The target is a bacterial FlgD/Vpr Ig-like domain-containing protein.

Target sequence: MLTIDEDVLPEDFALHQNYPNPFNPTTQIQYDLPEDQFVNIVIYDVMGRNIRNLMNVNQTAGYHVIRWDARNDMGEGVAAGMYIYTIQAGEFNASKKMVLLK

Starting binder: SNISYEELMRLLTKFTLRIIDKVDAKSLINFLKAAGRNSEMNTDELKKAIEREKKNIKDNEKDDSEDLRIAKKELLKFTKELLKLKEKAEQ

Backbone model:
């Protein structure tokens, strides 16, 4: 067995800045789970309207990536502007902003 | 009596940028939802909302988290500025 750094899991919960940002129309959101957790990821506009429920399931510890295609829960493309993405995973919660271009 | 969509979006974006890096996501979303609801109020309703927001901050200061207190104080500032803009539009 090779002696390699076995730190394959993140040490902490984290929500990372989306990439690309600004984006058109697709971006990736990366997040870290140091332990198995029920994960809720939601996108809101600046009016606080729920735009998209991206994630609402149990996930294993690790490094995760999810994509957003600038569509709401009804499959409709949304307007250019600023959007807020949030994560809730146990007691961990975080938010970041992203900018959609057209 | 209503302000333009562009003015409203500019105000909402301004206040979002003021608090997004200072509070947790739950407090931020509470702020955004409350600000969105207030954006639909007329000037009389906004005056009442300001008084309710002041009382809510005072009554819950002991029990609220720091982040929630920050978000509530920012909402009060937003609601006051929204009222000012809507009163100007009525002249």
């Amino acid at each position: 067995m090779l002696t390699i750094d076995e730190d394959v899991l993140p040490e902490d919960f984290a929500l990372h800045q989306n990439y690309p940002n600004p984006f058109n129309p697709t971006t990736q959101i990366q997040y870290d789970l140091p332990e198995d957790q029920f994960v809720n990821i939601v996108i809101y506009d600046v009016m606080g309207r729920n735009i998209r429920n991206l994630m609402n399931v149990n996930q294993t510890a690790g490094y995760h990536v999810i994509r957003w295609d600038a569509r709401n829960d009804m499959g409709e493309g949304v307007a250019a502007g600023m959007y807020i993405y949030t994560i809730q995973a146990g007691e961990f919660n975080a938010s970041k902003k992203m900018v959609l271009l057209k | 009596s209503n302000i333009s969509y562009e003015e409203l979006m500019r105000l909402l974006t301004k206040f979002t940028l003021r608090i997004i890096d200072k509070v947790d996501a739950k407090s931020l979303i509470n702020f955004l939802k409350a600000a969105g609801r207030n954006s639909e109020m007329n000037t009389d309703e906004l005056k009442k909302a300001i008084e309710r927001e002041k009382k809510n901050i005072k009554d819950n200061e002991k029990d609220d988290s720091e982040d929630l207190r920050i978000a509530k104080k920012e909402l009060l500032k937003f609601t006051k500025e929204l009222l000012k803009l809507k009163e100007k539009a009525e002249q």

Nothing here was measured: all structures and binding effects are computational predictions.

## Candidate 1

The binder mutations are p.Gly36Ala, at a helix 2 position grazing target Met47, and p.Asn42Ser, at a loop position without steady target contact. The calculation strongly disfavors the pair, so the starting design remains the parent. Ala36 rests on target Met47 and binder Leu28 gains target Ile84, but binder Ala25 loses its packing against target Asn93. The added methyl may displace the helix.

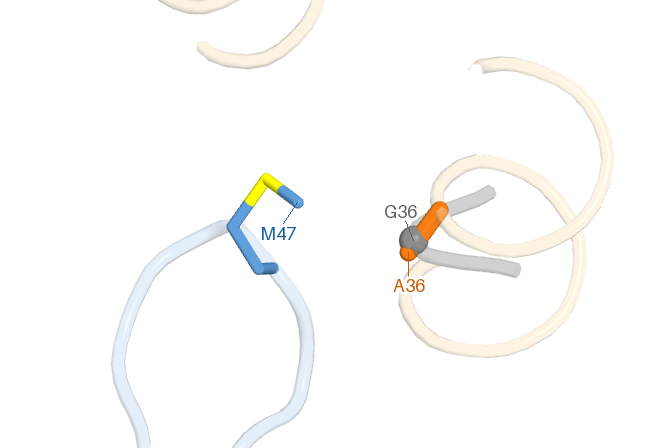
p.Gly36Ala beside target Met47, with the old side chain gray, the new one orange and the target blue. Throughout, dashed lines are the polar contacts of just the one model drawn; a bond that most other predictions lack is treated as absent in the text.

## Candidate 2

p.Leu12Phe enlarges a helix 1 residue lying against target Val46 and Met47, while p.Ile29Gln changes a helix 2 residue on target Tyr44 and Thr86. This is strongly disfavored. No reliable binding pose emerges; crowding by the ring and loss of hydrophobic packing are both plausible.

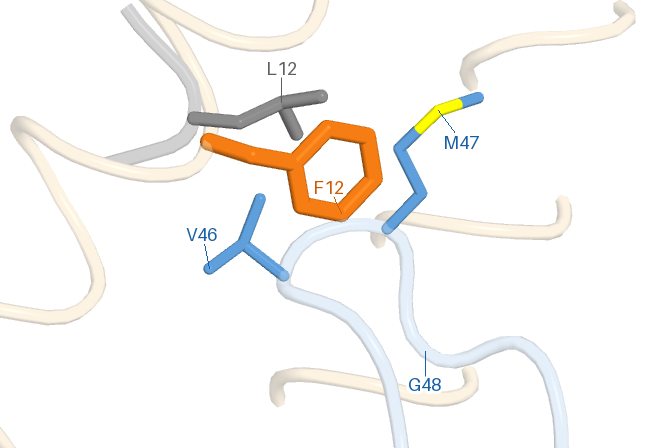
p.Leu12Phe with target Val46, Met47 and Gly48.

## Candidate 3

In helix 1, p.Leu12Ala trims the side chain covering target Val46 and Met47, and p.Thr16Tyr enlarges one touching target Met82. The calculation heavily disfavors them and cannot place the binder confidently. Alanine may leave a gap, or tyrosine may not fit.

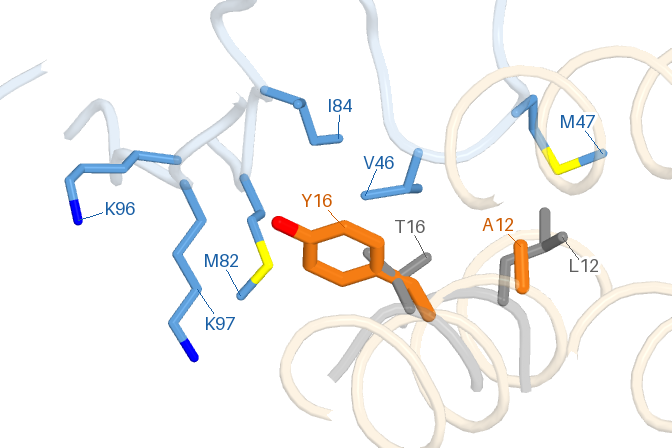
p.Thr16Tyr and p.Leu12Ala near target Val46, Met47, Met82 and Ile84.

## Candidate 4

p.Thr13Ile alters a helix 1 contact with target Met82, and p.Leu32Met a helix 2 contact with target Val46. The candidate is favored and becomes the parent. Ile13 spans target Val46 and Met82, while Met32 reaches target Gly48 and Ile84. Replacing a hydroxyl with hydrocarbon probably suits this greasy patch, although neither mutation is tested alone.

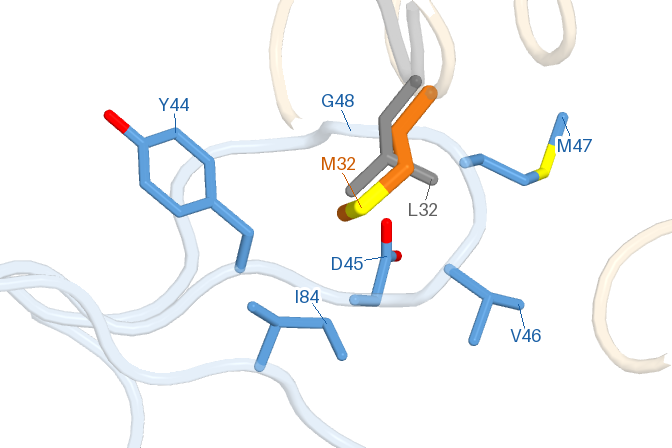
p.Leu32Met among target Val46, Gly48 and Ile84.

## Candidate 5

p.Leu17Pro replaces a helix 1 contact with target Met82 and Lys97. In helix 2, p.Ala25Glu changes a residue nestled against target Thr86, Asn93 and Ala94, and p.Leu28Arg one skimming target Ile84 and Ser95. The trio is strongly disfavored, leaving no trustworthy pose. Proline could break the helix, and the new charges may be hard to bury.

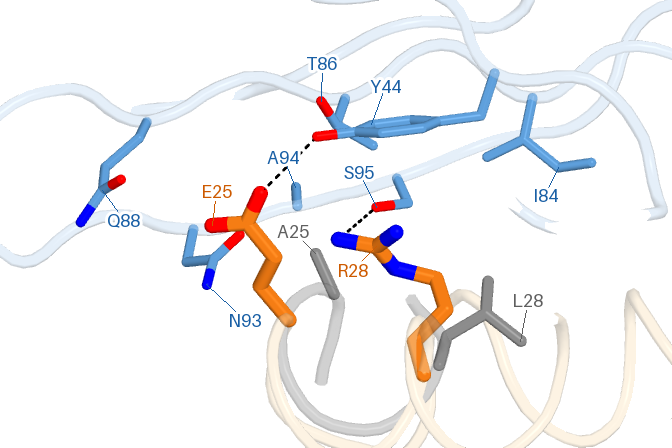
p.Ala25Glu and p.Leu28Arg facing target Ile84, Thr86, Asn93 and Ser95.

## Candidate 6

p.Leu17Ser removes the leucine on target Met82 and Lys97. It comes with p.Asp24Met, in the loop brushing target Asn93, and p.Leu28Ile, beside target Ile84 and Ser95. The calculation disfavors this set. Ser17 hydrogen-bonds to target Lys97 and binder Ile20 gains target Ile84, but Met24 and Ile28 hardly engage. Any of the three could be responsible.

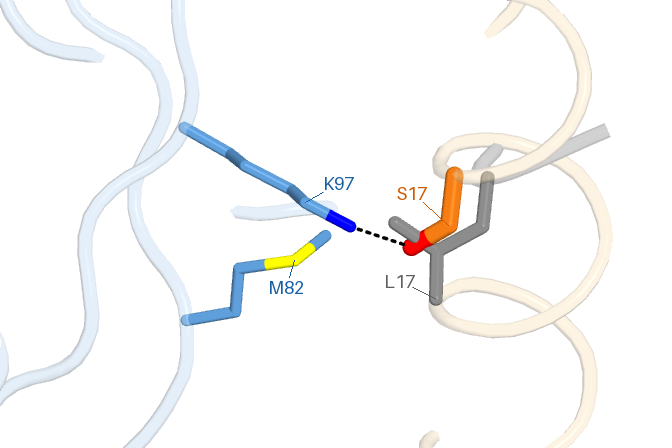
p.Leu17Ser with target Met82 and Lys97.

## Candidate 7

p.Asp24His in the loop and p.Glu40Trp in helix 2 change residues that only graze target Asn93 and Met47, respectively. Together they are strongly disfavored. His24 stays marginal, Trp40 finds no steady partner, and binder Ala25 loses its packing on target Asn93 and Ala94. Aspartate often caps a helix, so its removal may disturb the start of helix 2.

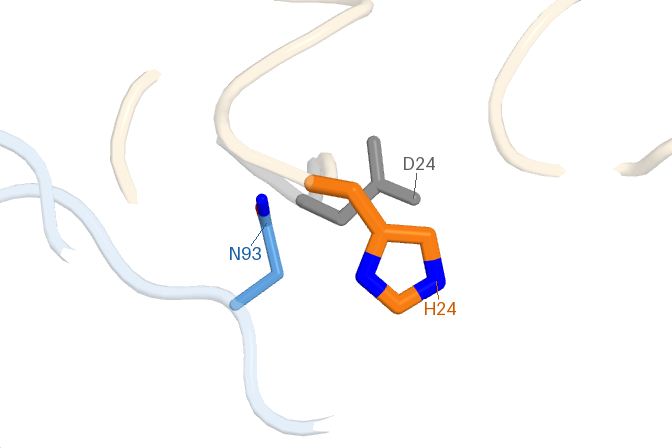
p.Asp24His next to target Asn93.

## Candidate 8

The same light contacts, with target Asn93 and Met47, now receive p.Asp24Glu and p.Glu40Ser. The result is disfavored by the calculation. Glu24 settles against target Asn93, while Ser40 makes no lasting contact. These contacts do not explain the decline, though poorer capping or a less stable helix might.

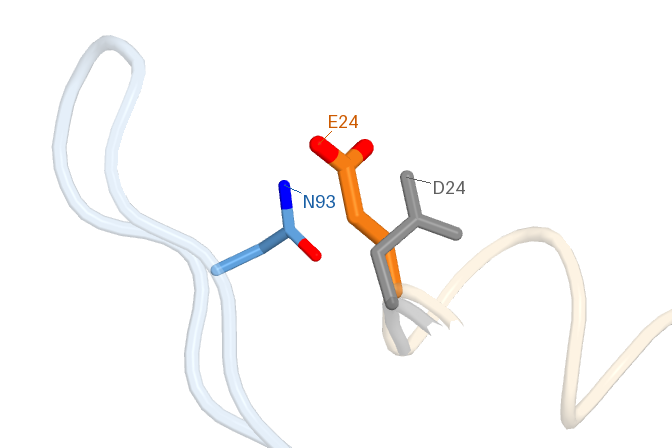
p.Asp24Glu next to target Asn93.

## Candidate 9

p.Ala25Pro replaces the first residue of helix 2, which touches target Thr86, Asn93 and Ala94 and makes a backbone hydrogen bond to that asparagine. Alongside come p.Met32Leu, at the contact with target Gly48 and Ile84, and p.Asn2Asp, in a loop off the interface. The calculation favors the combination, making it the parent.

Pro25 lies against target Asn93, Ala94 and Ser95 without the hydrogen bond. Leu32 returns to target Val46, which binder Met9 releases. Proline may stiffen the helix start while fitting against the target strand, but its share of the gain is unknown.

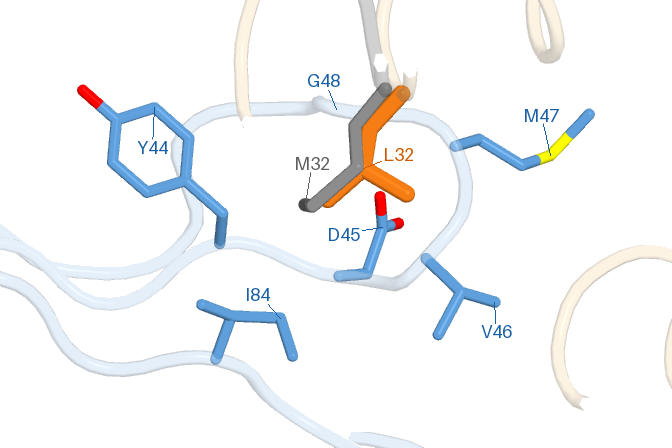
p.Met32Leu among target Val46, Gly48 and Ile84.

## Candidate 10

Three side chains grow: p.Leu8Tyr in helix 1, where there is no steady contact, p.Leu32Phe over target Val46, and p.Gly36Met at the edge of target Met47. This candidate is strongly disfavored, and its placement is uncertain. Helix 2 may lack room for extra bulk against this target loop.

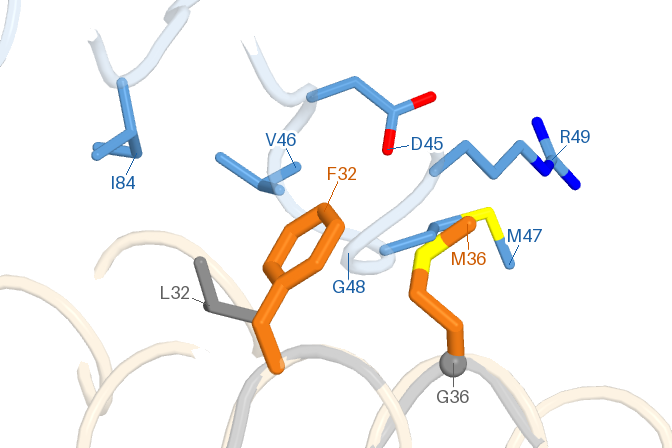
p.Leu32Phe and p.Gly36Met overlaid on the parent's pose, with target Val46, Met47 and Gly48.

## Candidate 11

p.Ile29Met changes the residue on target Tyr44 and Thr86, and p.Leu32Glu the one on target Val46. The calculation strongly disfavors the pair and yields no dependable pose. A carboxylate against valine is the likelier problem, though losing isoleucine's branched shape could also matter.

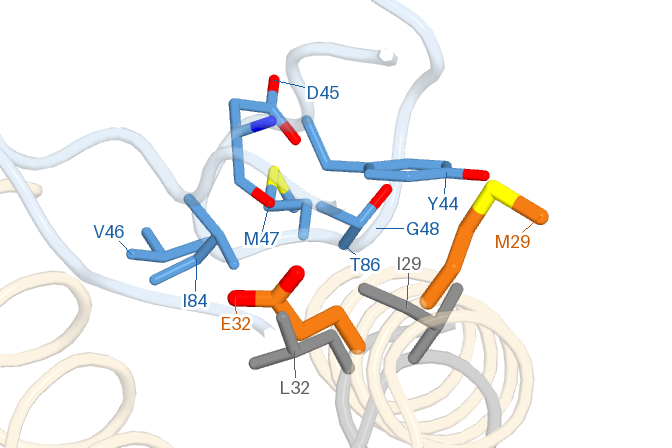
p.Leu32Glu and p.Ile29Met overlaid on the parent's pose, with target Tyr44, Val46 and Thr86.

## Candidate 12

p.Leu12Lys affects a contact with target Val46, p.Ile20Pro a helix 1 contact with target Lys96 and Lys97, and p.Gly36Ser a glancing one with target Met47. The set is heavily disfavored.

Lys12 shifts to target Met47, Ser36 remains peripheral, and Pro20 only skims target Lys97. Binder Asp21 gains salt bridges to both target lysines, and binder Ile19 a backbone hydrogen bond to target Lys97. However, binder Met9, Leu17 and Ile29 lose packing on target Met47, Lys97 and Thr86, respectively. The polar gains apparently cannot make up for it.

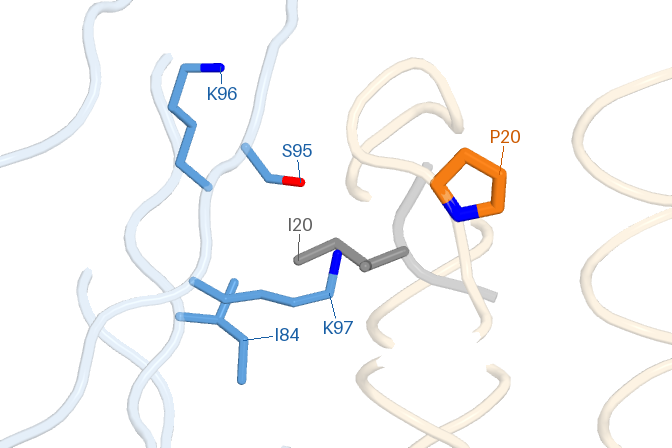
p.Ile20Pro with target Ile84, Ser95, Lys96 and Lys97.

## Candidate 13

p.Lys14Asn in helix 1 and p.Leu85Ala in helix 4 both replace residues without steady target contact. Favored by the calculation, this becomes the parent. Neither new residue engages the target, but binder Leu12 gains target Met47 as binder Met9 loses it, and binder Thr16 adds target Ile84. The effect looks indirect, perhaps a resettling of the helices.

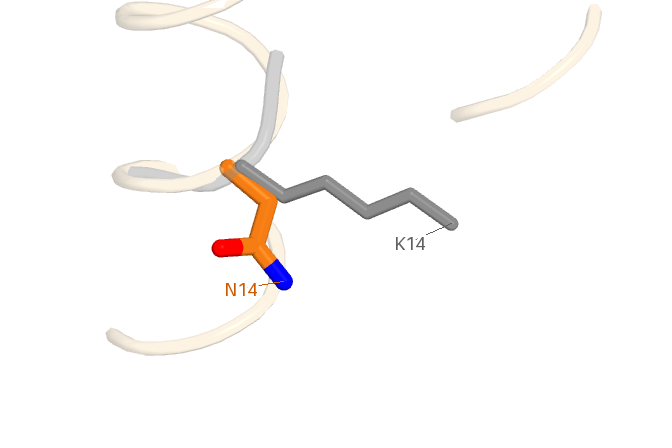
p.Lys14Asn, with no target residue close enough to draw.

## Candidate 14

Aromatic rings enter through p.Thr16Trp, over target Met82 and Ile84; p.Pro25Tyr, over target Asn93 through Ser95; and p.Lys33His, in helix 2 against target Gly48. They are strongly disfavored, with no convincing bound arrangement. Tryptophan and tyrosine may be too large to sit against these strands.

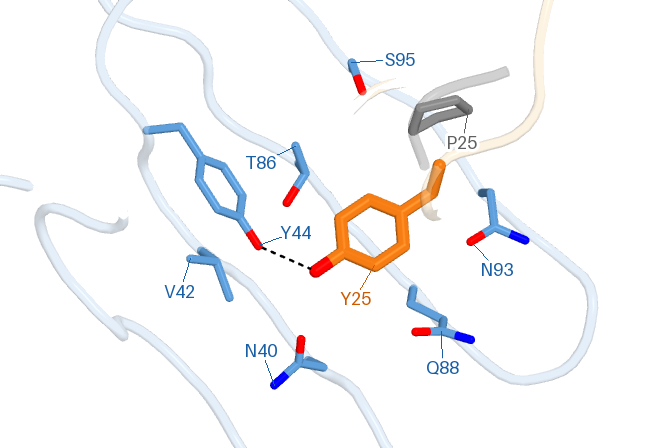
p.Pro25Tyr near target Tyr44, Thr86, Asn93 and Ser95.

## Candidate 15

p.Leu8Val shortens a residue that now rests on target Met47, and p.Leu17Ser again replaces the contact with target Met82 and Lys97. The calculation is essentially indifferent, and the parent stays. Val8 disengages, while Ser17 hydrogen-bonds to target Lys97. Binder Met9 and Leu32 gain target Val46 and Ile84, respectively, and binder Ile29 loses target Thr86. These exchanges may cancel, which cautions against blaming serine alone for candidate 6.

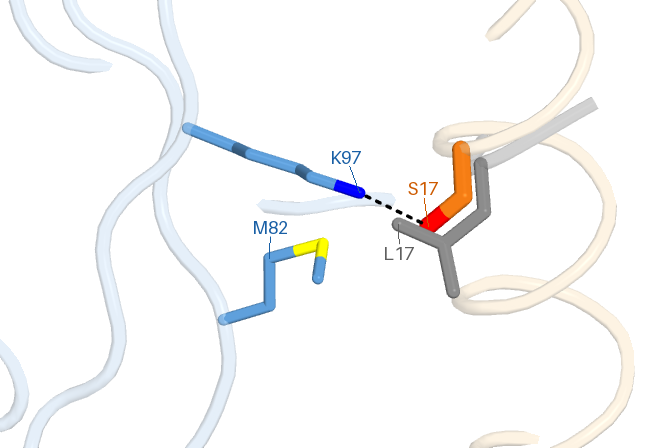
p.Leu17Ser beside target Met82 and Lys97.

## Candidate 16

p.Asp24Ala changes a loop residue now without steady target contact, p.Ile29Phe the residue on target Tyr44 and Thr86, and p.Leu32Val the one on target Val46. The calculation strongly disfavors them, leaving the pose unresolved. A lost helix cap, an oversized ring or valine's shorter reach could each contribute.

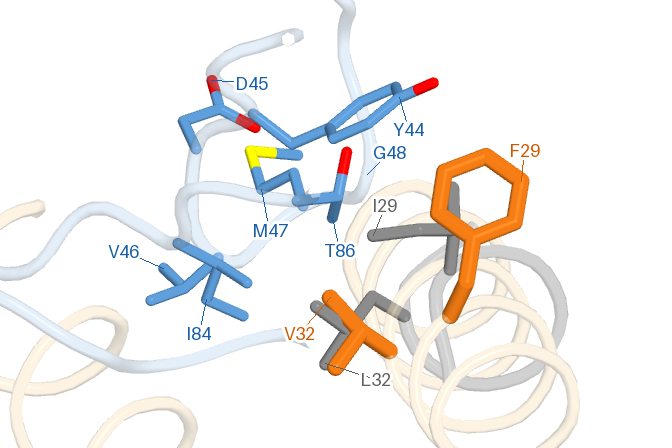
p.Ile29Phe and p.Leu32Val with target Tyr44, Val46 and Thr86.

## The resulting design

Candidate 13 is the best overall: SDISYEELMRLLINFTLRIIDKVDPKSLINFLKAAGRNSEMNTDELKKAIEREKKNIKDNEKDDSEDLRIAKKELLKFTKELLKAKEKAEQ

It carries p.Asn2Asp, p.Thr13Ile, p.Lys14Asn, p.Ala25Pro and p.Leu85Ala, with position 32 back to leucine. The calculation strongly favors it over the start and models its interface confidently.

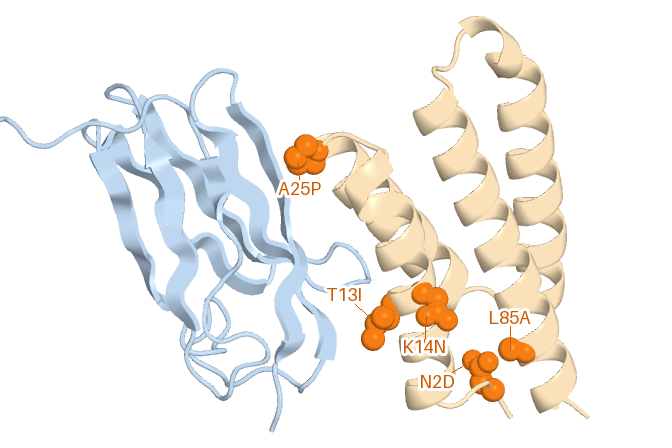
The final complex, with the target pale blue, the binder pale orange and side chains differing from the start as orange spheres.

The predictions favor a largely aliphatic face built from two helices. On helix 1, Leu8 and Leu12 cover the target loop at Val46 and Met47, while Ile13 and compact Thr16 sit over the patch formed by target Met82 and Ile84. Binder Leu17 spans target Met82 and Lys97, and binder Ile20 lies along target Lys96 and Lys97. Positions 8 and 17 appear to tolerate smaller residues.

On helix 2, the favored pattern is a compact residue, proline in the best design, at 25 against target Asn93 through Ser95; isoleucine at 29 on target Tyr44 and Thr86; and leucine or methionine at 32. Binder Lys33 rests on target Gly48, and every favored candidate keeps binder Asp24 and Gly36.

Because the mutations come in groups, individual warnings are inferences. The predictions argue against aromatic bulk at binder positions 12, 16, 25, 29 and 32, charge at 12, 25, 28 and 32, and proline within helix 1. Extra salt bridges appear to be a poor trade for snug hydrophobic packing.